# Tuning a minibinder against palladin

The target is an Ig-like C2-type domain of human palladin.

Target sequence: PRFIQKLRSQEVAEGSRVYLECRVTGNPTPRVRWFCEGKELHNTPDIQIHCEGGDLHTLIIAEAFEDDTGRYTCLATNPSGSDTTSAEVF

Starting minibinder: GEFENLSEIEQRRLAKKSRRLVHQGEPPLYREDYKNYTIYRYSFPDRGYIIYVEAVVDKKTGEILELEVRAVPQ

Modelled complex:
Amino acid sequence: PRFIQKLRSQEVAEGSRVYLECRVTGNPTPRVRWFCEGKELHNTPDIQIHCEGGDLHTLIIAEAFEDDTGRYTCLATNPSGSDTTSAEVF
Amino acid sequence: GEFENLSEIEQRRLAKKSRRLVHQGEPPLYREDYKNYTIYRYSFPDRGYIIYVEAVVDKKTGEILELEVRAVPQ
């Protein structure tokens, strides 16, 4: 797989929204996993993870605090291999 | 308690952090299963306090039914 749109670092005011997006291509369609500071994140009410159109992957935190700062990584894998993209939220 | 004396923003931050422990499957200090719900307990240090969390979670849906957060200076 290959990321054709990488994550971009962002500065987030306390209480505001974090919105991370990236686009990845690959055949077969890659599966993605999200991490913050090396810890895997799951789709939940407070960390919403979505895939649209098979290639657009998003992670949303509606109300972010200092606790949400750190290095976020999206890992894409398929049988052919893997690729990653990372960005800082500060 | 001390939690209620924290600012409204701090209360929201700690409540969110506490819910994340449950939602992300963090290993609890204590787990007790009942017929329809599970009780989880956590603690963690935060900005000069020890935070204690108790969450009552619906077994069927995984939804947090009740969340209690206490802050103890330390």

All structures and binding changes described here are computed predictions, not laboratory observations.

## 1. I9F and K17Y

In the binder's first helix, I9 only grazes palladin's E14 and F65, while K17 forms a salt bridge with palladin's D67. What is the expected effect of I9F with K17Y?

Binding is likely impaired relative to the start, which remains the working design. The variant has no reliable predicted placement on the target. Losing the lysine's charge is a plausible cause, but the added bulk at position 9 could also contribute.

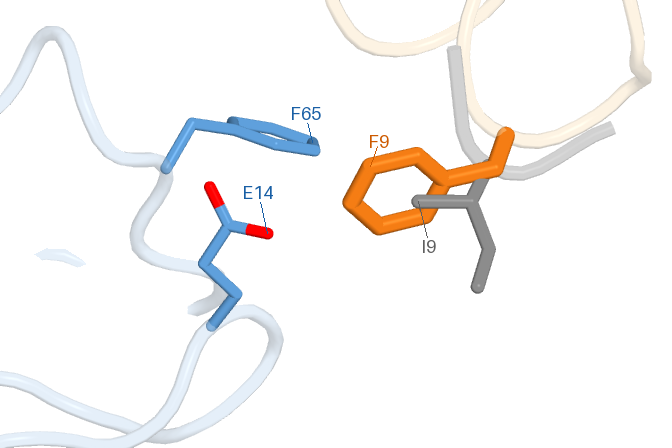
I9F beside palladin's E14 and F65, with the old side chain in gray, the new one in orange and target residues in blue. In every panel, a dashed line is a polar contact in that particular model; the text goes by what most predictions agree on, which may be fewer bonds.

## 2. R13K

On the same helix, the binder's R13 rests against palladin's F65 and D67, forming a salt bridge with the latter. Would an R13K variant lose its grip?

Yes, its predicted grip loosens greatly, and no trustworthy bound arrangement emerges, so R13 stays. Lysine keeps the positive charge, which suggests that this site also needs arginine's longer reach or its flat, hydrogen-bonding guanidinium group.

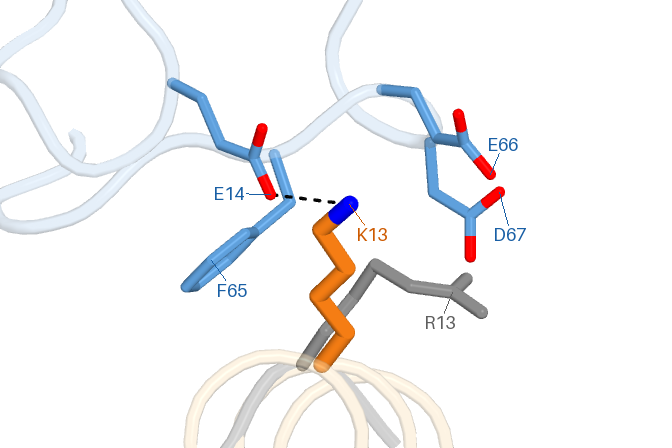
R13K with palladin's E14, F65, E66 and D67.

## 3. K17A

K17A trims the helix lysine that pairs with palladin's D67 down to a methyl group. Does that make a better or a worse binder?

A worse one, by prediction, with an uncertain position on the target. Alanine generally suits a helix, so the missing salt bridge is a likelier explanation than a damaged fold. The working design keeps K17.

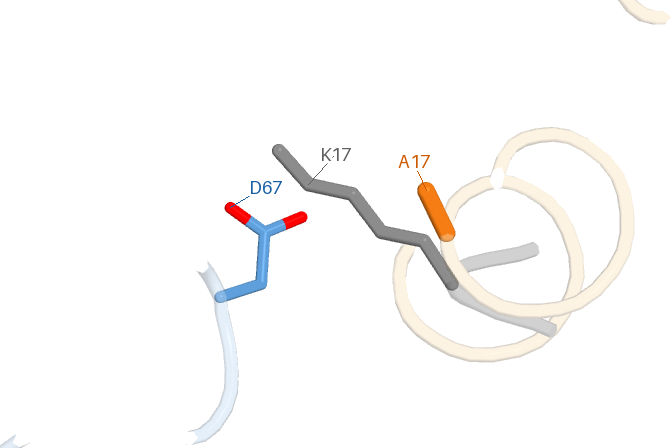
K17A next to palladin's D67.

## 4. R12Y and H23F

The binder's R12 forms a salt bridge with palladin's E63. Farther along the helix, H23 lies against the target's T44 and P45 and hydrogen-bonds to its D46. How would R12Y with H23F change the interaction?

It is predicted to weaken sharply, and both replacements are dropped. Each removes a polar group that meets an acidic partner, but without a dependable model of the complex, the loss cannot be assigned to either.

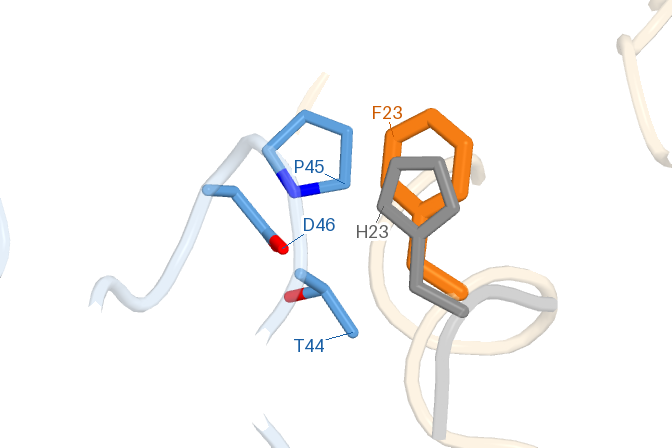
H23F with palladin's T44, P45 and D46.

## 5. R13Y and Q24S

R13Y replaces the arginine touching palladin's F65 and D67. Q24S shortens a helix glutamine that leans on the target's H42 and hydrogen-bonds to that residue's backbone and to nearby T44. How is the pair expected to compare with the working design?

Binding is likely far poorer, with no convincing docked structure, and neither is kept. Tyrosine cannot supply arginine's charge, and serine may be too short to reach glutamine's partners.

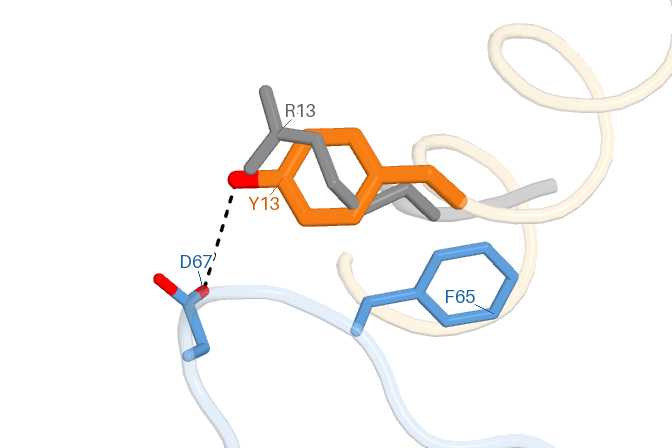
R13Y beside palladin's F65 and D67.

## 6. K16I and K17Q

In the middle of the binder's helix, K16 touches palladin's F65 and pairs with its D68, while K17 pairs with its D67. Would K16I with K17Q loosen the binder's hold?

Yes, the computed hold is much looser, and the complex cannot be placed with any certainty. Neutralizing both lysines probably removes much of the attraction to this acidic stretch of the target. Both lysines stay.

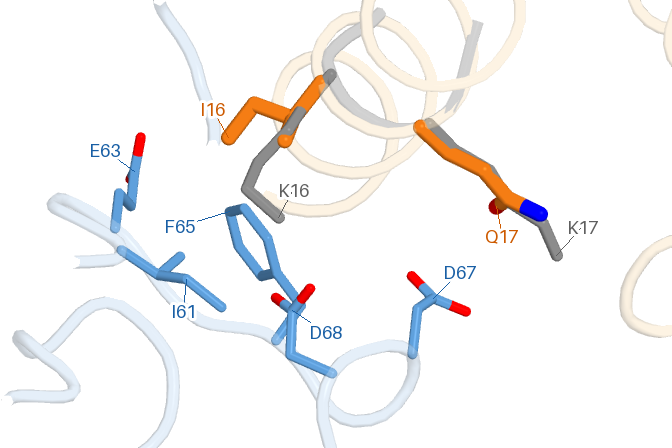
K16I and K17Q, with the variant laid onto the earlier design's pose, near palladin's I61, E63, F65, D67 and D68.

## 7. H23Y and R47K

H23Y alters the helix residue that meets palladin's T44, P45 and D46. R47K alters a binder loop residue that forms a salt bridge with palladin's E66. Is the result a better or a worse binder?

A better one, according to the prediction, and both replacements enter the working design. Y23 gives up the hydrogen bond but lies against all of the same target residues, and K47 preserves the salt bridge. Elsewhere, the binder's I9 settles against palladin's E14, and R13 gains close contact and a salt bridge with palladin's E66. The larger ring may cover its patch better, or the smaller lysine may leave R13 more room; neither can be credited alone.

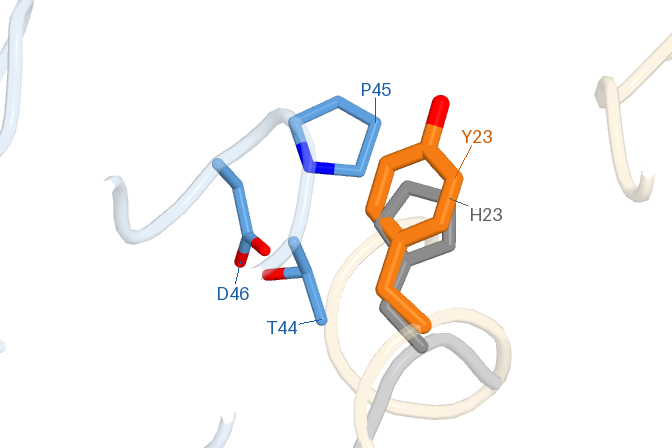
H23Y with palladin's T44, P45 and D46.

## 8. R13T and K47V

The binder's R13 now spans palladin's F65, E66 and D67, and K47 shares E66 as a partner. What would R13T with K47V do to the interaction?

They would weaken it severely in the model, leaving no credible binding orientation, and are set aside. These short, neutral side chains cannot form salt bridges, so the target's E66 probably loses its positive partners.

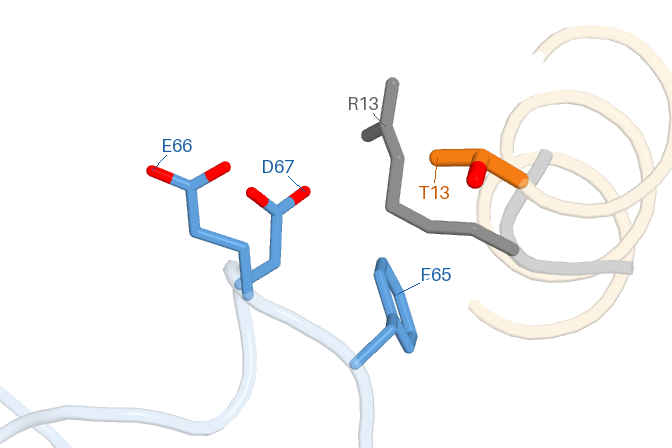
R13T beside palladin's F65, E66 and D67.

## 9. S7P

The binder's S7 sits in a loop ahead of the first helix and makes no lasting contact with palladin. What should we expect from S7P?

Binding is likely comparable to the working design, which keeps its serine. Proline makes no steady contact either, and its rigid backbone seems to be tolerated here, outside the interface.

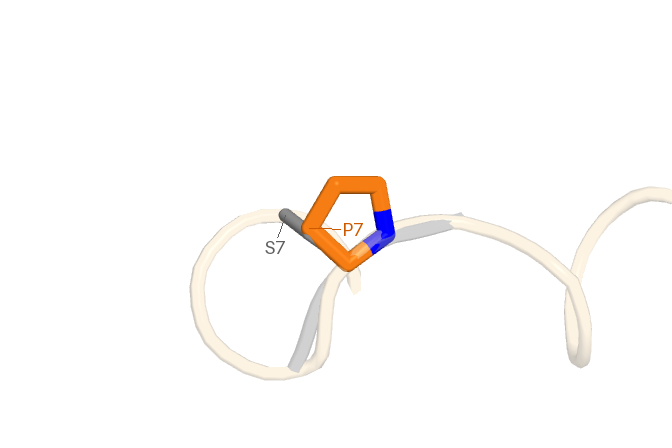
S7P, with no target residue close enough to be drawn.

## 10. Y23W

The binder's Y23 lies across palladin's T44, P45 and D46. If Y23W enlarged that ring, would the binder lose grip?

No, its predicted grip stays about the same, and Y23 is retained. Tryptophan covers the same target residues, which suggests that the patch has room for a larger ring but offers it little extra to hold.

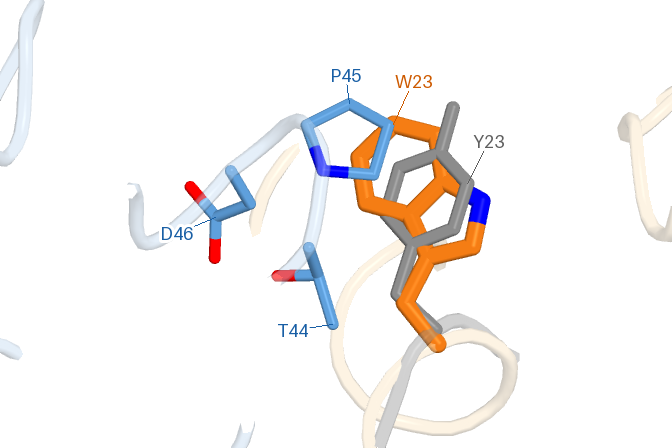
Y23W over palladin's T44, P45 and D46.

## 11. Y23L and Q24D

Y23L removes the binder's ring from that same patch, and Q24D replaces the glutamine that hydrogen-bonds to palladin's T44 and H42 backbone. Do they make the binder better or worse?

Worse, as modelled, so neither is carried forward. L23 only brushes the target's P45, D24 forms a salt bridge with its K39, and the binder shifts position. R12 and K16 gain contacts with palladin's E63, and K16 with its D46, but R13 loses the target's E66 and its snug fit against D67. The new salt bridge apparently cannot make up for what is lost along the helix.

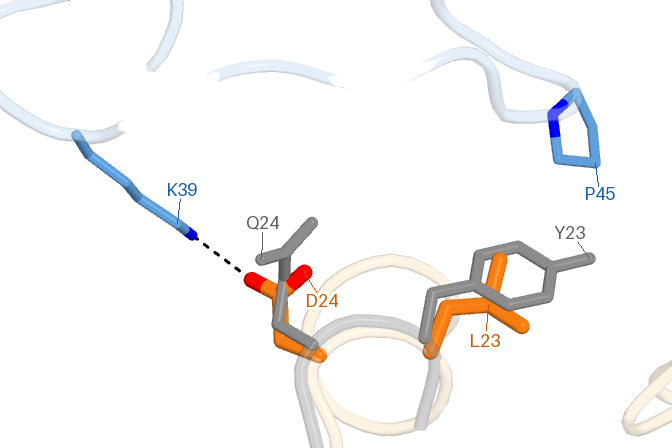
Q24D and Y23L near palladin's K39 and P45, with the old binder laid onto the new pose.

## 12. K16W

In the working design, K16 runs alongside palladin's E63 and F65 and forms a salt bridge with its D68. How would K16W affect the interaction?

It is expected to weaken it greatly, and no well-defined complex results, so K16 stays. The site probably needs a slender, positive side chain, although this replacement cannot separate the cost of added bulk from that of lost charge.

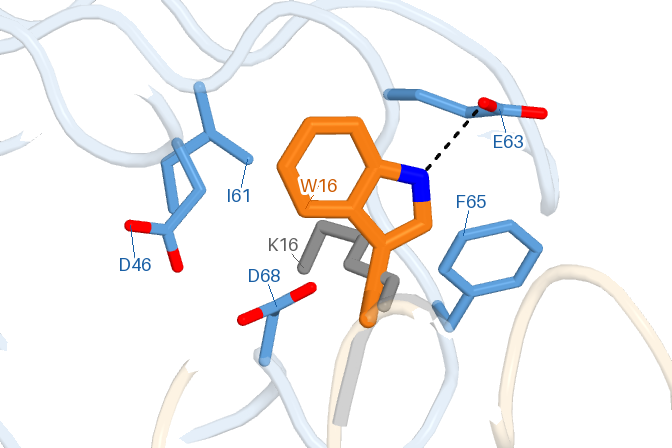
K16W among palladin's D46, I61, E63, F65 and D68.

## 13. R12K

R12K keeps a positive charge on the binder residue that pairs with palladin's E63. What is the binding forecast?

It is likely on a par with the working design, which retains R12. K12 rests against the target's F65 instead of pairing with E63, and the binder's R13 loses its salt bridge to palladin's E66. Neither bridge appears essential in this setting, and position 12 accepts a replacement that position 13 does not.

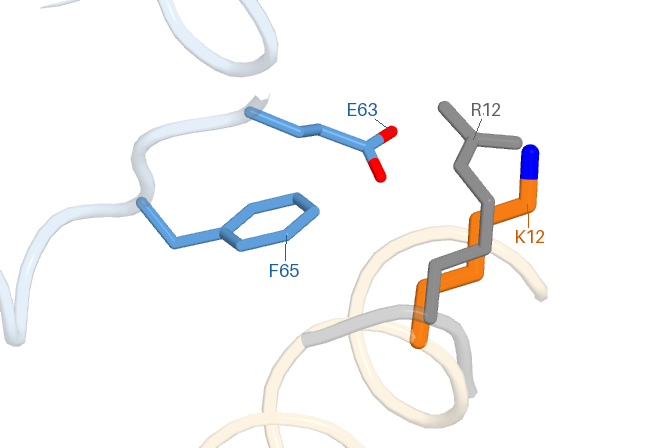
R12K beside palladin's E63 and F65.

## 14. R12H and Q24Y

The binder's R12 pairs with palladin's E63, while Q24 hydrogen-bonds to the target's T44 and H42 backbone. Would R12H with Q24Y cost the binder its grip?

Yes, the modelled grip becomes far weaker, and the working design is unchanged. H12 hydrogen-bonds to palladin's E63 and touches its F65, while Y24 lies against its K39, H42 and T44. The binder's K16 gains contacts with the target's D46 and E63 backbone, but I9 parts from palladin's E14 and Y23 from its D46. These contacts do not readily explain so large a drop, and either replacement could be responsible.

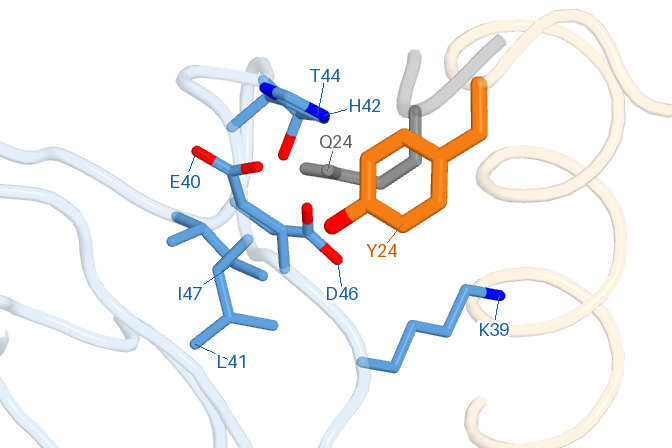
Q24Y with palladin's K39, L41, H42, T44 and I47 among the surrounding residues.

## 15. K47H

From its loop, the binder's K47 forms a salt bridge with palladin's E66. Does K47H give a better binder or a worse one?

Neither: predicted binding stays comparable, and K47 remains. Histidine hydrogen-bonds to the same glutamate, so a polar contact seems sufficient here, perhaps because the binder's R13 already supplies a positive charge nearby.

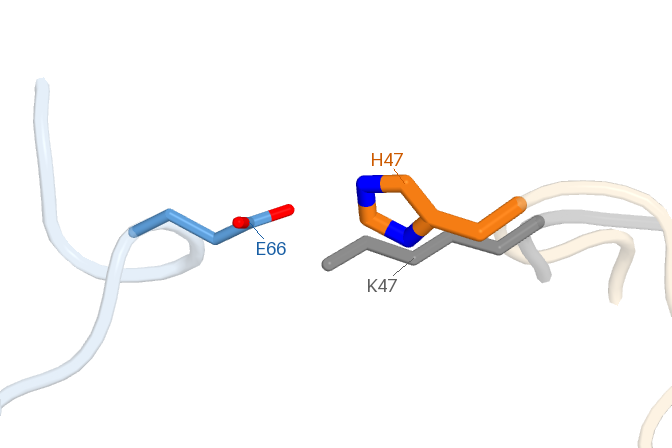
K47H next to palladin's E66.

## 16. R13K and K47M

R13K changes the binder's contact with palladin's F65, E66 and D67, while K47M removes the loop's charge beside E66. How would the interaction respond?

It would be much weaker by prediction, with no reliable bound structure, and both are discarded. R13K alone is already very damaging in the starting design, so it may well account for this result. Methionine's own effect is unresolved.

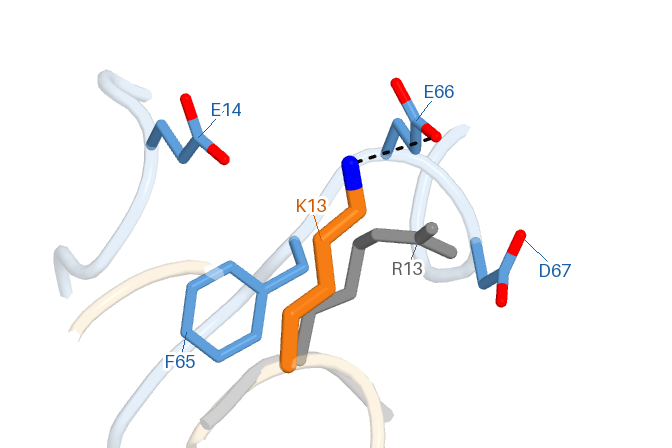
R13K with palladin's E14, F65, E66 and D67.

## 17. R13G and Q24R

R13G strips away the side chain spanning palladin's F65 to D67. Q24R puts a positive charge where the binder hydrogen-bonds to the target's H42 backbone and T44. Where is this variant expected to stand?

Its binding is likely far below that of the working design, which stays as it is, and its placement is unclear. Glycine forfeits arginine's contacts and may destabilize the helix. R24 might also be repelled by palladin's K39, though its effect is not isolated.

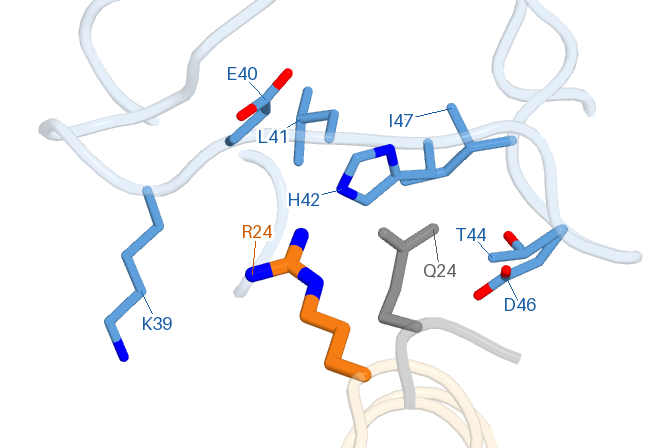
Q24R near palladin's K39, E40, L41, H42, T44, D46 and I47.

## 18. Q24F

Q24F puts a nonpolar ring in place of the glutamine that hydrogen-bonds to palladin's H42 backbone and T44. Would this variant lose grip?

No, its predicted grip tightens, and F24 joins the working design. The ring nestles against the target's L41, H42, T44 and I47. The binder's R12 gains contact with palladin's F65, and K16 with its D46 and E63 backbone, while R20 loses its contacts with the target's D46, I47 and D68.

Covering the nonpolar leucine and isoleucine probably outweighs the lost polar interactions. Tyrosine in variant 14 does not settle against those residues, perhaps because of its hydroxyl, but the accompanying R12H clouds the comparison.

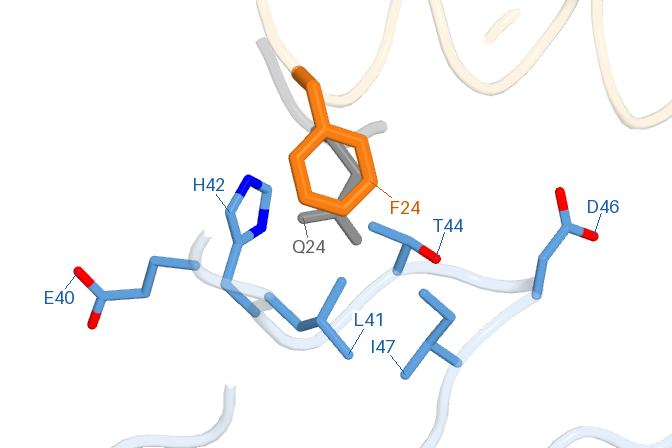
Q24F with palladin's E40, L41, H42, T44, D46 and I47.

## The resulting design

The best design overall carries H23Y, Q24F and R47K. It is predicted to bind far better than the start, and its interface is modelled with confidence.

Final sequence: GEFENLSEIEQRRLAKKSRRLVYFGEPPLYREDYKNYTIYRYSFPDKGYIIYVEAVVDKKTGEILELEVRAVPQ

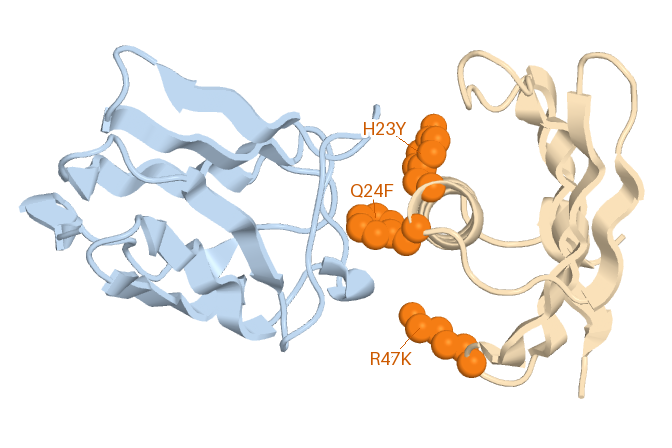
The whole final complex, with palladin in pale blue, the binder in pale orange and the side chains changed by H23Y, Q24F and R47K as orange spheres.

## What palladin wants from a binder

The predictions favor a helix that presents positive side chains to palladin's acidic E66, D67 and D68. The binder's R13 looks especially important: every variant that replaces it fares far worse, even with lysine. K16 and K17 are best left as lysines, paired with the target's D68 and D67, respectively. In the final model, the binder's R19 also pairs with palladin's D46.

Farther along the helix, the predictions favor aromatic rings. Tyrosine or tryptophan at binder position 23 covers the target's T44 and P45, and phenylalanine at 24 reaches its L41 and I47. There is more freedom elsewhere in the binder, where position 12 accepts lysine, position 47 histidine and position 7 proline.

The changes to avoid, by these predictions, are replacing R13 and removing the charge at binder positions 16 or 17. The pairs Y23L with Q24D, R12Y with H23F, and R12H with Q24Y are also disfavored. A new salt bridge or ring contact seems worthwhile only when the rest of the helix keeps its fit.